The target was an archease domain-containing protein from Candidatus Uhrbacteria, or possibly one domain of it: MGVTITSIEDARGILQKRKNIPIDEDYIHVILTFVLEIRANLGRNLVEVRLRPESFDRINSAPTVACLAIDALMAGQTPSRKKAYLTFREDGRTVEVKFLHV

The starting design was an 87-residue minibinder: SDEELLVKLMRLRGYEVSEELRKAIEEVYGNPKERLIGFAYAALTFADLEPEDRKELRKAVREFRKNPKGLKRLREVIRRLVEKYEQ

This is the structural model for those sequences.
Amino acid sequence: MGVTITSIEDARGILQKRKNIPIDEDYIHVILTFVLEIRANLGRNLVEVRLRPESFDRINSAPTVACLAIDALMAGQTPSRKKAYLTFREDGRTVEVKFLHV
Amino acid sequence: SDEELLVKLMRLRGYEVSEELRKAIEEVYGNPKERLIGFAYAALTFADLEPEDRKELRKAVREFRKNPKGLKRLREVIRRLVEKYEQ
């Protein structure tokens, strides 16, 4: 059973415990906002998140790190044995998110 | 309110804020200052702002995070951008 994020301090604390995740405040807010959009769409088989090009590029520049951050922030929302998988569409704007059993 | 202006700004620039996202932002950014910051970062993340406008909004948000007196400047930027993109 994971802990549901109910504050920015919860999110910051979770991400700060991970050594490979950037702790720069802008990154924390961008990834958190992306995660909140995923949370808003969890009833779907596939979640599509449309981003401005710069945000798309930022997540796509280190997708393994983004997946680790998403998994950490989503622990209270998904079963603990599922991992985020990201597909970056060729439009340079749409990120598809699936949670796959590991 | 400033939050409503940011939602409008996102709509004008290609992003519709769902009720579910709004509630999630309000839940996680739980006080009025944090909520405004949360909506501003949603605009910075999702809205298709011109590069100069994005830089100005980002700077205003950063200043407000550091110092509550930055609220006046942040409000001015939000209102100006909404007026600009409504045309």
């Amino acid at each position: 059973m994971g802990v549901t994020i109910t504050s920015i301090e919860d999110a910051r604390g979770i991400l700060q415990k991970r050594k490979n995740i950037p702790i720069d405040e802008d990154y924390i807010h961008v990834i958190l906002t992306f995660v909140l959009e995923i949370r808003a769409n969890l009833g779907r088989n596939l979640v599509e998140v449309r981003l401005r090009p710069e945000s798309f590029d930022r997540i796509n520049s280190a997708p393994t790190v983004a997946c680790l951050a998403i998994d950490a922030l989503m622990a209270g929302q998904t079963p603990s044995r599922k991992k985020a998988y990201l597909t970056f569409r060729e439009d340079g704007r749409t990120v598809e998110v699936k949670f796959l059993h590991v | 309110s400033d939050e409503e202006l940011l939602v409008k700004l996102m709509r004008l620039r290609g992003y519709e804020v769902s009720e579910e996202l709004r509630k999630a932002i309000e839940e996680v950014y739980g006080n009025p200052k944090e909520r405004l910051i949360g909506f501003a970062y949603a605009a910075l993340t999702f809205a298709d702002l011109e590069p100069e406008d994005r830089k100005e909004l980002r700077k205003a948000v950063r200043e407000f995070r550091k110092n509550p007196k930055g609220l006046k400047r942040l409000r001015e930027v939000i209102r100006r951008l909404v007026e600009k993109y409504e045309q």

The site centred on a helical face of the target, with acidic E25 and D26 at one end, H29, L32, T33 and L36 along the middle, and E37, R39 and A40 beyond. The target's I8 lay on one flank, and L51, R52 and S55 on the other. The binder covered this surface with its second, third and fourth helices and nearby loops. All structures and binding outcomes here were predicted computationally, and none was measured in an experiment. Each variant was built on and compared with the baseline, the best design up to that point.

The first substitution was R65Q, in the binder's fourth helix, where the arginine lay against the target's E25 and formed a salt bridge with D26. It was predicted to diminish binding. Glutamine hydrogen-bonded to E25, which probably did not repay the loss of a charge pair in this baseline.

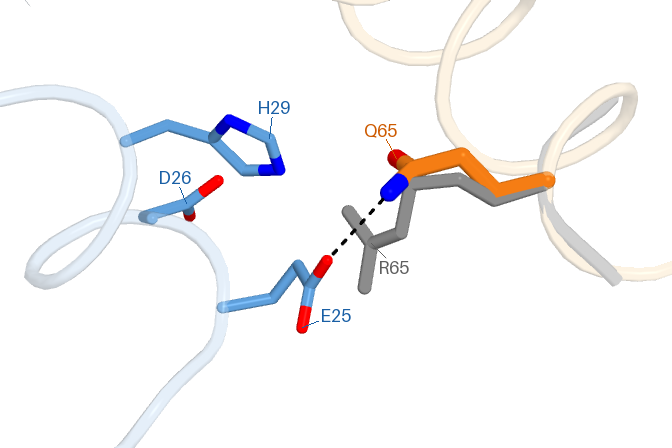
R65Q beside the target's E25, D26 and H29, with the old side chain gray, the new one orange and target residues blue. In every panel, a dashed line is a polar contact in that particular model; the description keeps to bonds found in a majority of the models.

Next came G38A, T45A and R62E together. The binder's G38 had no steady target contact, T45 rested on the target's T33 with a backbone hydrogen bond to S55, and R62 paired with D26. Predicted binding was greatly diminished, and the binder could not be placed reliably. A glutamate facing D26 was a plausible cause, though the substitutions could not be separated.

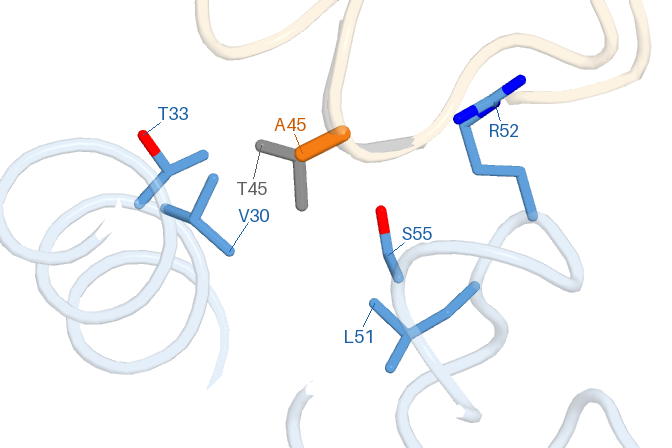
T45A, with the variant laid onto the earlier pose, near the target's V30, T33, L51, R52 and S55.

R65Y put an aromatic ring in place of the arginine that touched the target's E25 and D26. This was predicted to diminish binding. The pose was too uncertain to read contacts from, but tyrosine could not have supplied the salt bridge.

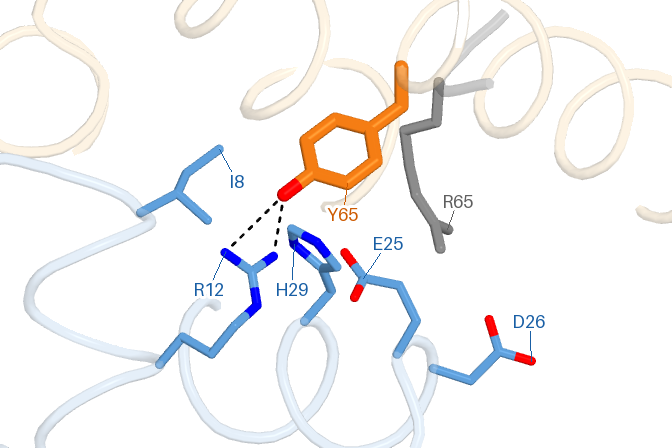
R65Y near the target's E25, D26 and H29.

In the binder's second helix, L21M replaced a leucine that packed against the target's L36. The model predicted a large boost to binding. Methionine kept L36 and also reached T33 and E37, while the binder's Y15 settled against E37 and its T45 hydrogen-bonded to T33. The longer, flexible side chain probably fitted the helical surface better than branched leucine. This variant became the baseline.

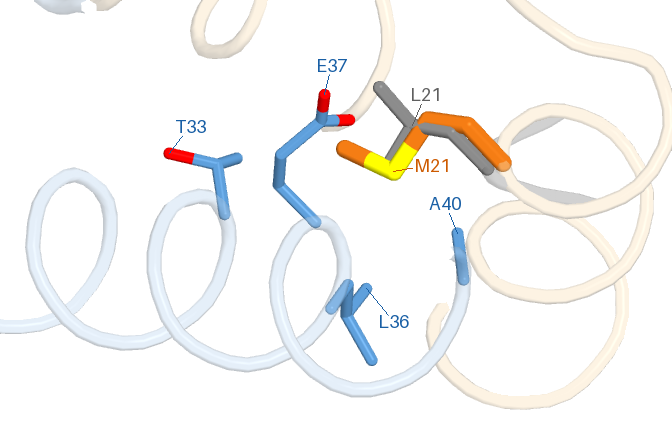
L21M among the target's T33, L36, E37 and A40.

T45V, L49I and R54A were then combined. The binder's T45 hydrogen-bonded to the target's T33 and, through backbone links, to R52 and S55, while L49 had a backbone hydrogen bond to R52. Its R54 paired with the target's E54 but also pressed against the like-charged R52. The set was predicted to boost binding and was carried forward.

Valine packed on the target's V30 and kept the backbone link to R52. I49 and A54 only grazed that arginine, which gained a backbone hydrogen bond from the binder's L44 and lost one from A47. A nonpolar partner for V30 and relief of charge repulsion may both have helped, but neither was tested alone.

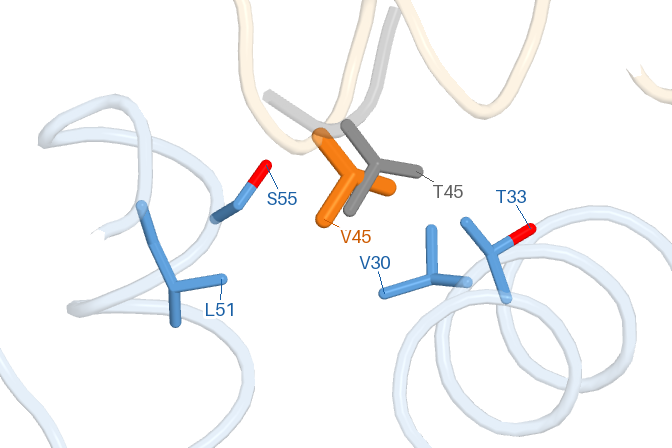
T45V near the target's V30, T33, L51 and S55.

Y29T shortened a binder loop residue that packed against the target's I8, H29 and L32 and hydrogen-bonded to H29. It was predicted to diminish binding sharply. The pose shifted, threonine merely brushed the target's I23, and the binder's M21, E27 and V28 lost contacts. The ring had apparently anchored this side of the interface.

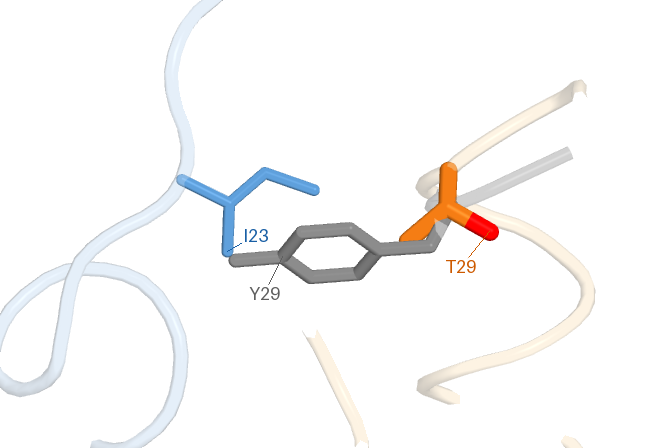
Y29T, with the old binder laid onto the new pose, near the target's I23.

In the third helix, L44S changed a binder residue that made backbone hydrogen bonds to the target's R52 and S55. Binding was diminished in the prediction. Serine scarcely reached either partner, and although nearby residues picked up such bonds, the binder's V28 lost its hold on I8 and L32. A bulky nonpolar side chain may have been needed to keep this segment in position.

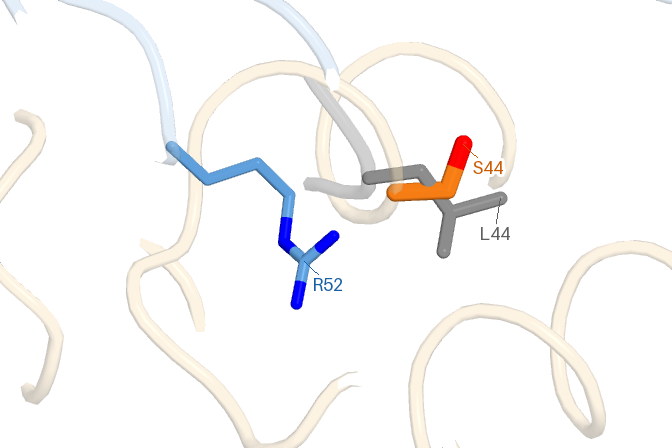
L44S beside the target's R52.

Another variant joined A43D, V45S and I49W. The binder's A43 had no steady target contact, V45 packed on the target's V30 and bonded to the R52 backbone, and I49 grazed R52. Together they were predicted to diminish binding greatly. Serine kept the backbone bond but lost V30, neither D43 nor W49 found a partner, and the pose moved. Lost packing or disturbance of the binder's own fold could have been responsible.

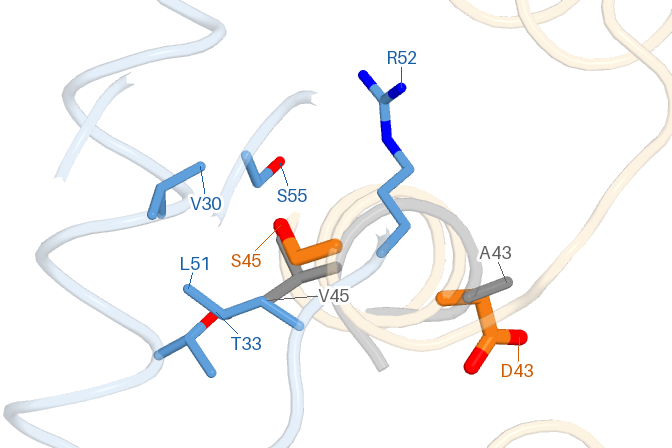
V45S and A43D near the target's V30, T33, L51, R52 and S55.

Y29E exchanged the binder's tyrosine, seated against the target's I8, H29 and L32, for an acid. The prediction was that binding would diminish. Glutamate only skimmed T6, I8 and L32, and the backbone bond from the binder's V28 moved from I8 to S7. Like threonine, it probably could not fill the space left by the ring.

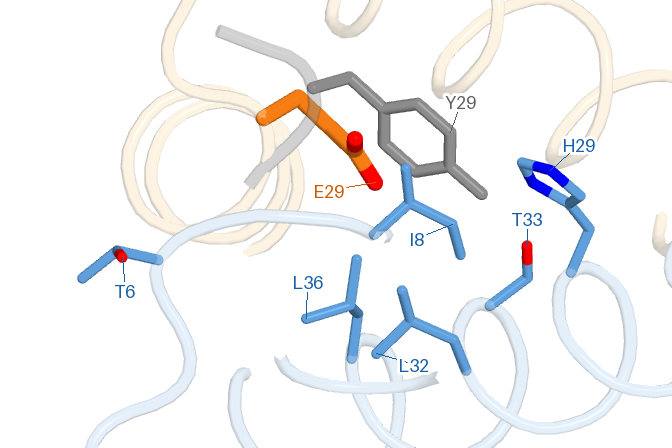
Y29E near the target's T6, I8, H29 and L32.

A47Q lengthened a binder loop residue that made only glancing contact with the target's R52. Predicted binding was essentially unchanged, and the baseline stood. Glutamine engaged R52 no more than alanine had.

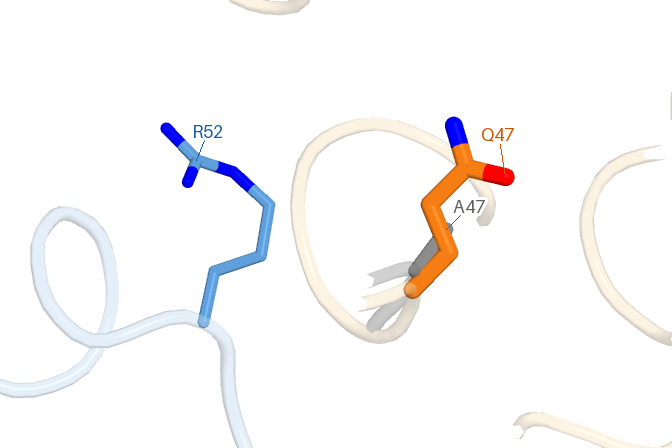
A47Q beside the target's R52.

Y15H and A24L came as a pair. The binder's Y15 packed against and hydrogen-bonded to the target's E37, and A24 sat on L36. They were predicted to leave binding about the same and were not kept. Histidine nearly let go of E37, while leucine spread over L36, R39 and A40. The binder also lost its E27 salt bridge to R39 and V28 packing on L32, so gains and losses may have cancelled.

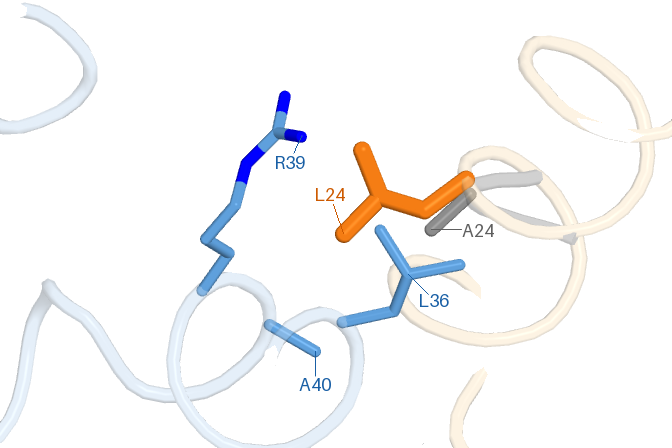
A24L against the target's L36, R39 and A40.

F46Q, I49R and R65Q followed. The binder's F46 packed among the target's T33, E37, V49 and L51, I49 grazed R52, and R65 by now only brushed E25, D26 and H29. This combination was predicted to diminish binding severely. In a shifted pose, Q46 kept L51 and hydrogen-bonded to R52 and S55, R49 found no partner, and Q65 bonded to E25. Hydrogen bonds may have been a poor trade for the ring's broad packing, though F46Q was not isolated.

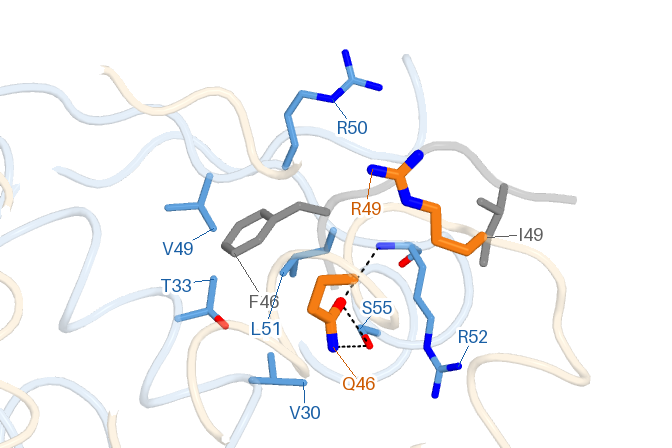
F46Q and I49R near the target's T33, V49, L51, R52 and S55.

M21E, E34I and Y41I altered the binder's second and third helices. M21 lay on the target's L36 and E37, E34 touched I8 close to the like-charged E9, and Y41 packed on D26 and H29 while hydrogen-bonding to D26. Predicted binding was greatly diminished, with no dependable pose. Placing an acid beside the target's E37 and removing the tyrosine were both reasonable suspects.

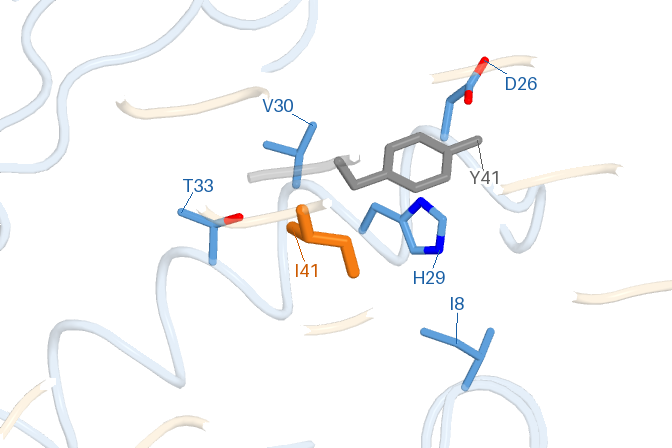
Y41I near the target's D26, H29, V30 and T33.

E20K and R65I acted at opposite ends of the interface, where the binder's E20 rested on the target's A40 and R65 made only slight contact with E25, D26 and H29. The pair was predicted to boost binding and became the baseline.

Lysine stayed on A40, isoleucine packed against E25, and the binder's Y41 gained V30, although its E27 lost T6 and R39. Since R65 had already lost its salt bridge, replacing it probably cost less than before. Lysine may also have suited the neighbourhood of the target's E37 better than glutamate, but the credit could not be divided.

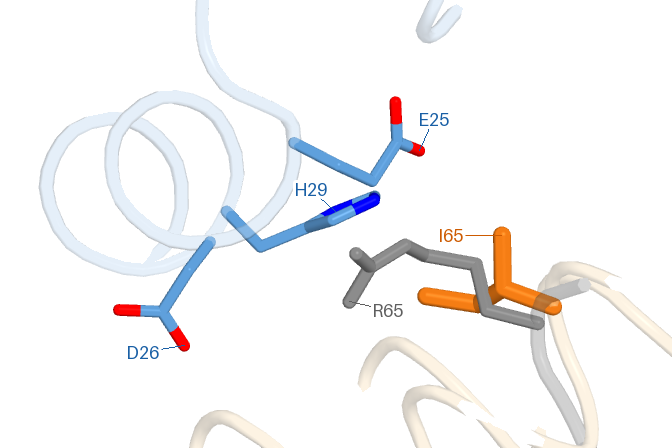
R65I beside the target's E25, D26 and H29.

A47W put a large ring on the binder loop where alanine grazed the target's R52. It was predicted to diminish binding. The new residue made a backbone hydrogen bond to R52, and the contacts did not explain the decline.

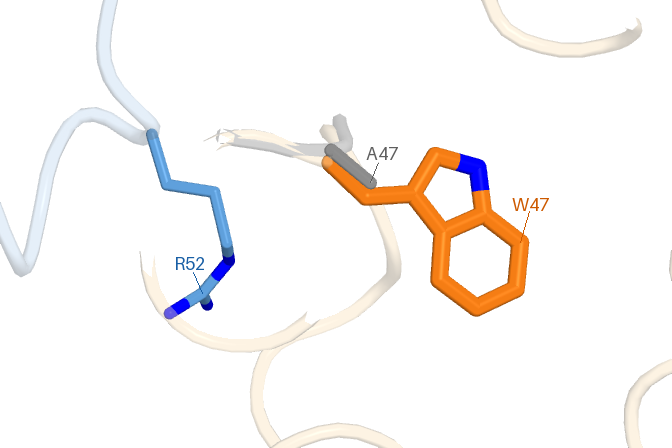
A47W beside the target's R52.

A24E, A47R and R58K were tried together. The binder's A24 sat on the target's L36 and A47 brushed R52, while its R58 paired with D26 close to the target's own R52 and R58. The variant was predicted to diminish binding markedly and gave no trustworthy pose. An acid against L36, another positive charge near R52 or a weaker link to D26 could each have contributed.

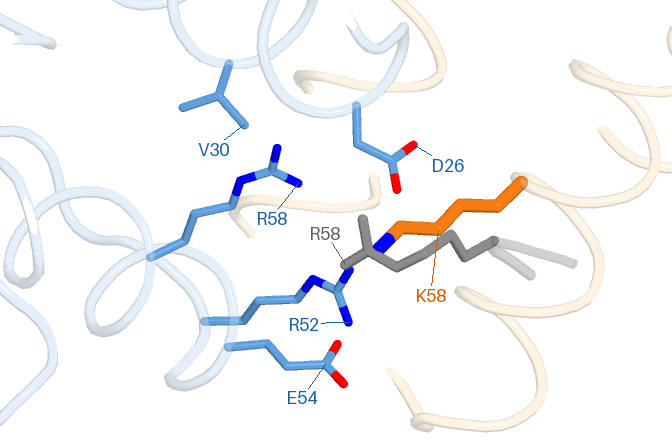
R58K near the target's D26, V30, R52, E54 and R58.

L44I swapped in an isomer at the binder position with backbone bonds to the target's R52 and S55. No real change in binding was predicted, so leucine stayed. Both bonds survived, and the binder's E27 regained R39. Set beside serine, this suggested that nonpolar bulk mattered more than exact shape.

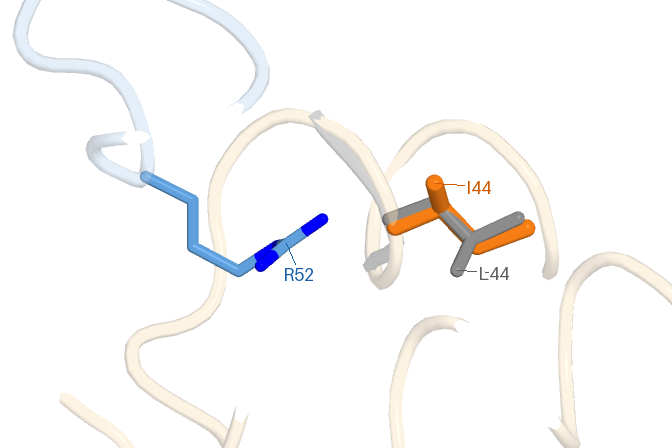
L44I beside the target's R52.

K20L and E34Q removed charges from binder residues that packed on the target's A40 and I8, respectively. Predicted binding stayed about level, and the baseline was retained. Both contacts persisted, while the binder's E27 paired with R39 and its Y29 reached T33. Neither charge appeared essential.

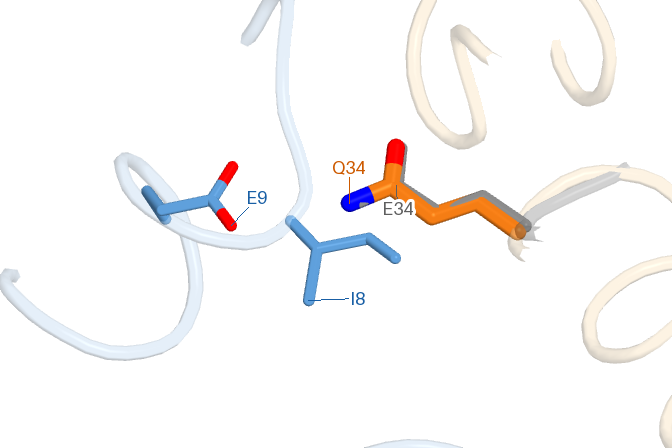
E34Q near the target's I8 and E9.

K20W and E27P both fell in the binder's second helix, where K20 lay on the target's A40 and E27 just touched T6. They were predicted to diminish binding. Tryptophan kept A40 and proline skimmed I5, T6 and S7, but the binder's V28 lost S7 and L36. Proline may have distorted the helix next to V28, though an effect of tryptophan could not be excluded.

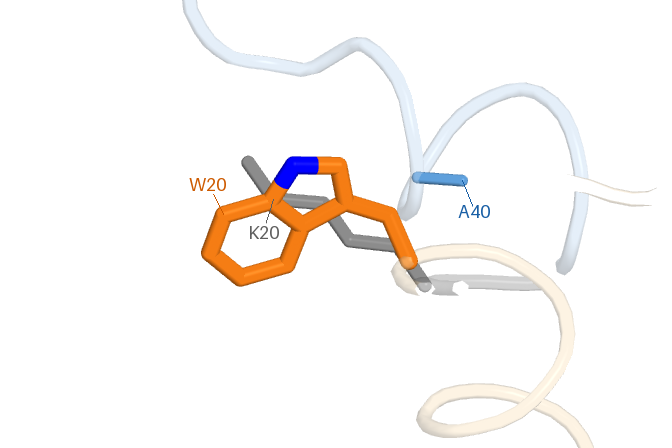
K20W against the target's A40.

The best design carried E20K, L21M, T45V, L49I, R54A and R65I. It had a confidently modelled interface and was predicted to boost binding greatly over the start.

Its sequence was: SDEELLVKLMRLRGYEVSEKMRKAIEEVYGNPKERLIGFAYAALVFADIEPEDAKELRKAVREFIKNPKGLKRLREVIRRLVEKYEQ

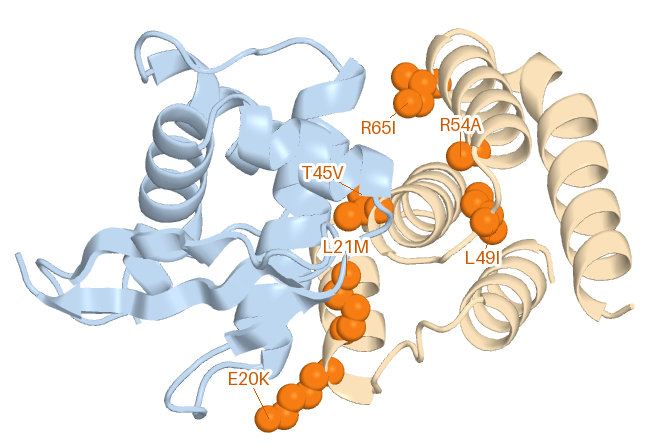
The whole final complex, with the target pale blue, the binder pale orange and side chains that differ from the start as orange spheres.

Overall, the predictions favored a binder that covered the target's helical face with well-fitted nonpolar and aromatic side chains. The clearest preferences were for methionine at binder position 21, over L36 and E37, and tyrosine at 29, against I8, H29 and L32. Position 44 wanted leucine or isoleucine, with backbone bonds to R52 and S55. The binder's V28 on L32 and L36, Y41 on D26 and H29, V45 on V30, F46 on T33 and L51, and R58 paired with D26 completed the core, although none was varied alone.

At the rim, binder position 20 accepted lysine or leucine, and 65 accommodated isoleucine once its salt bridge had faded. The predictions argued against threonine or glutamate at 29, serine at 44, tryptophan at 47, and giving up a working salt bridge to D26. More tentatively, from combined substitutions, they disfavored acids facing the target's D26, L36 or E37, extra positive charge near its R52, polar replacements at binder positions 45 and 46, and proline next to the binder's V28.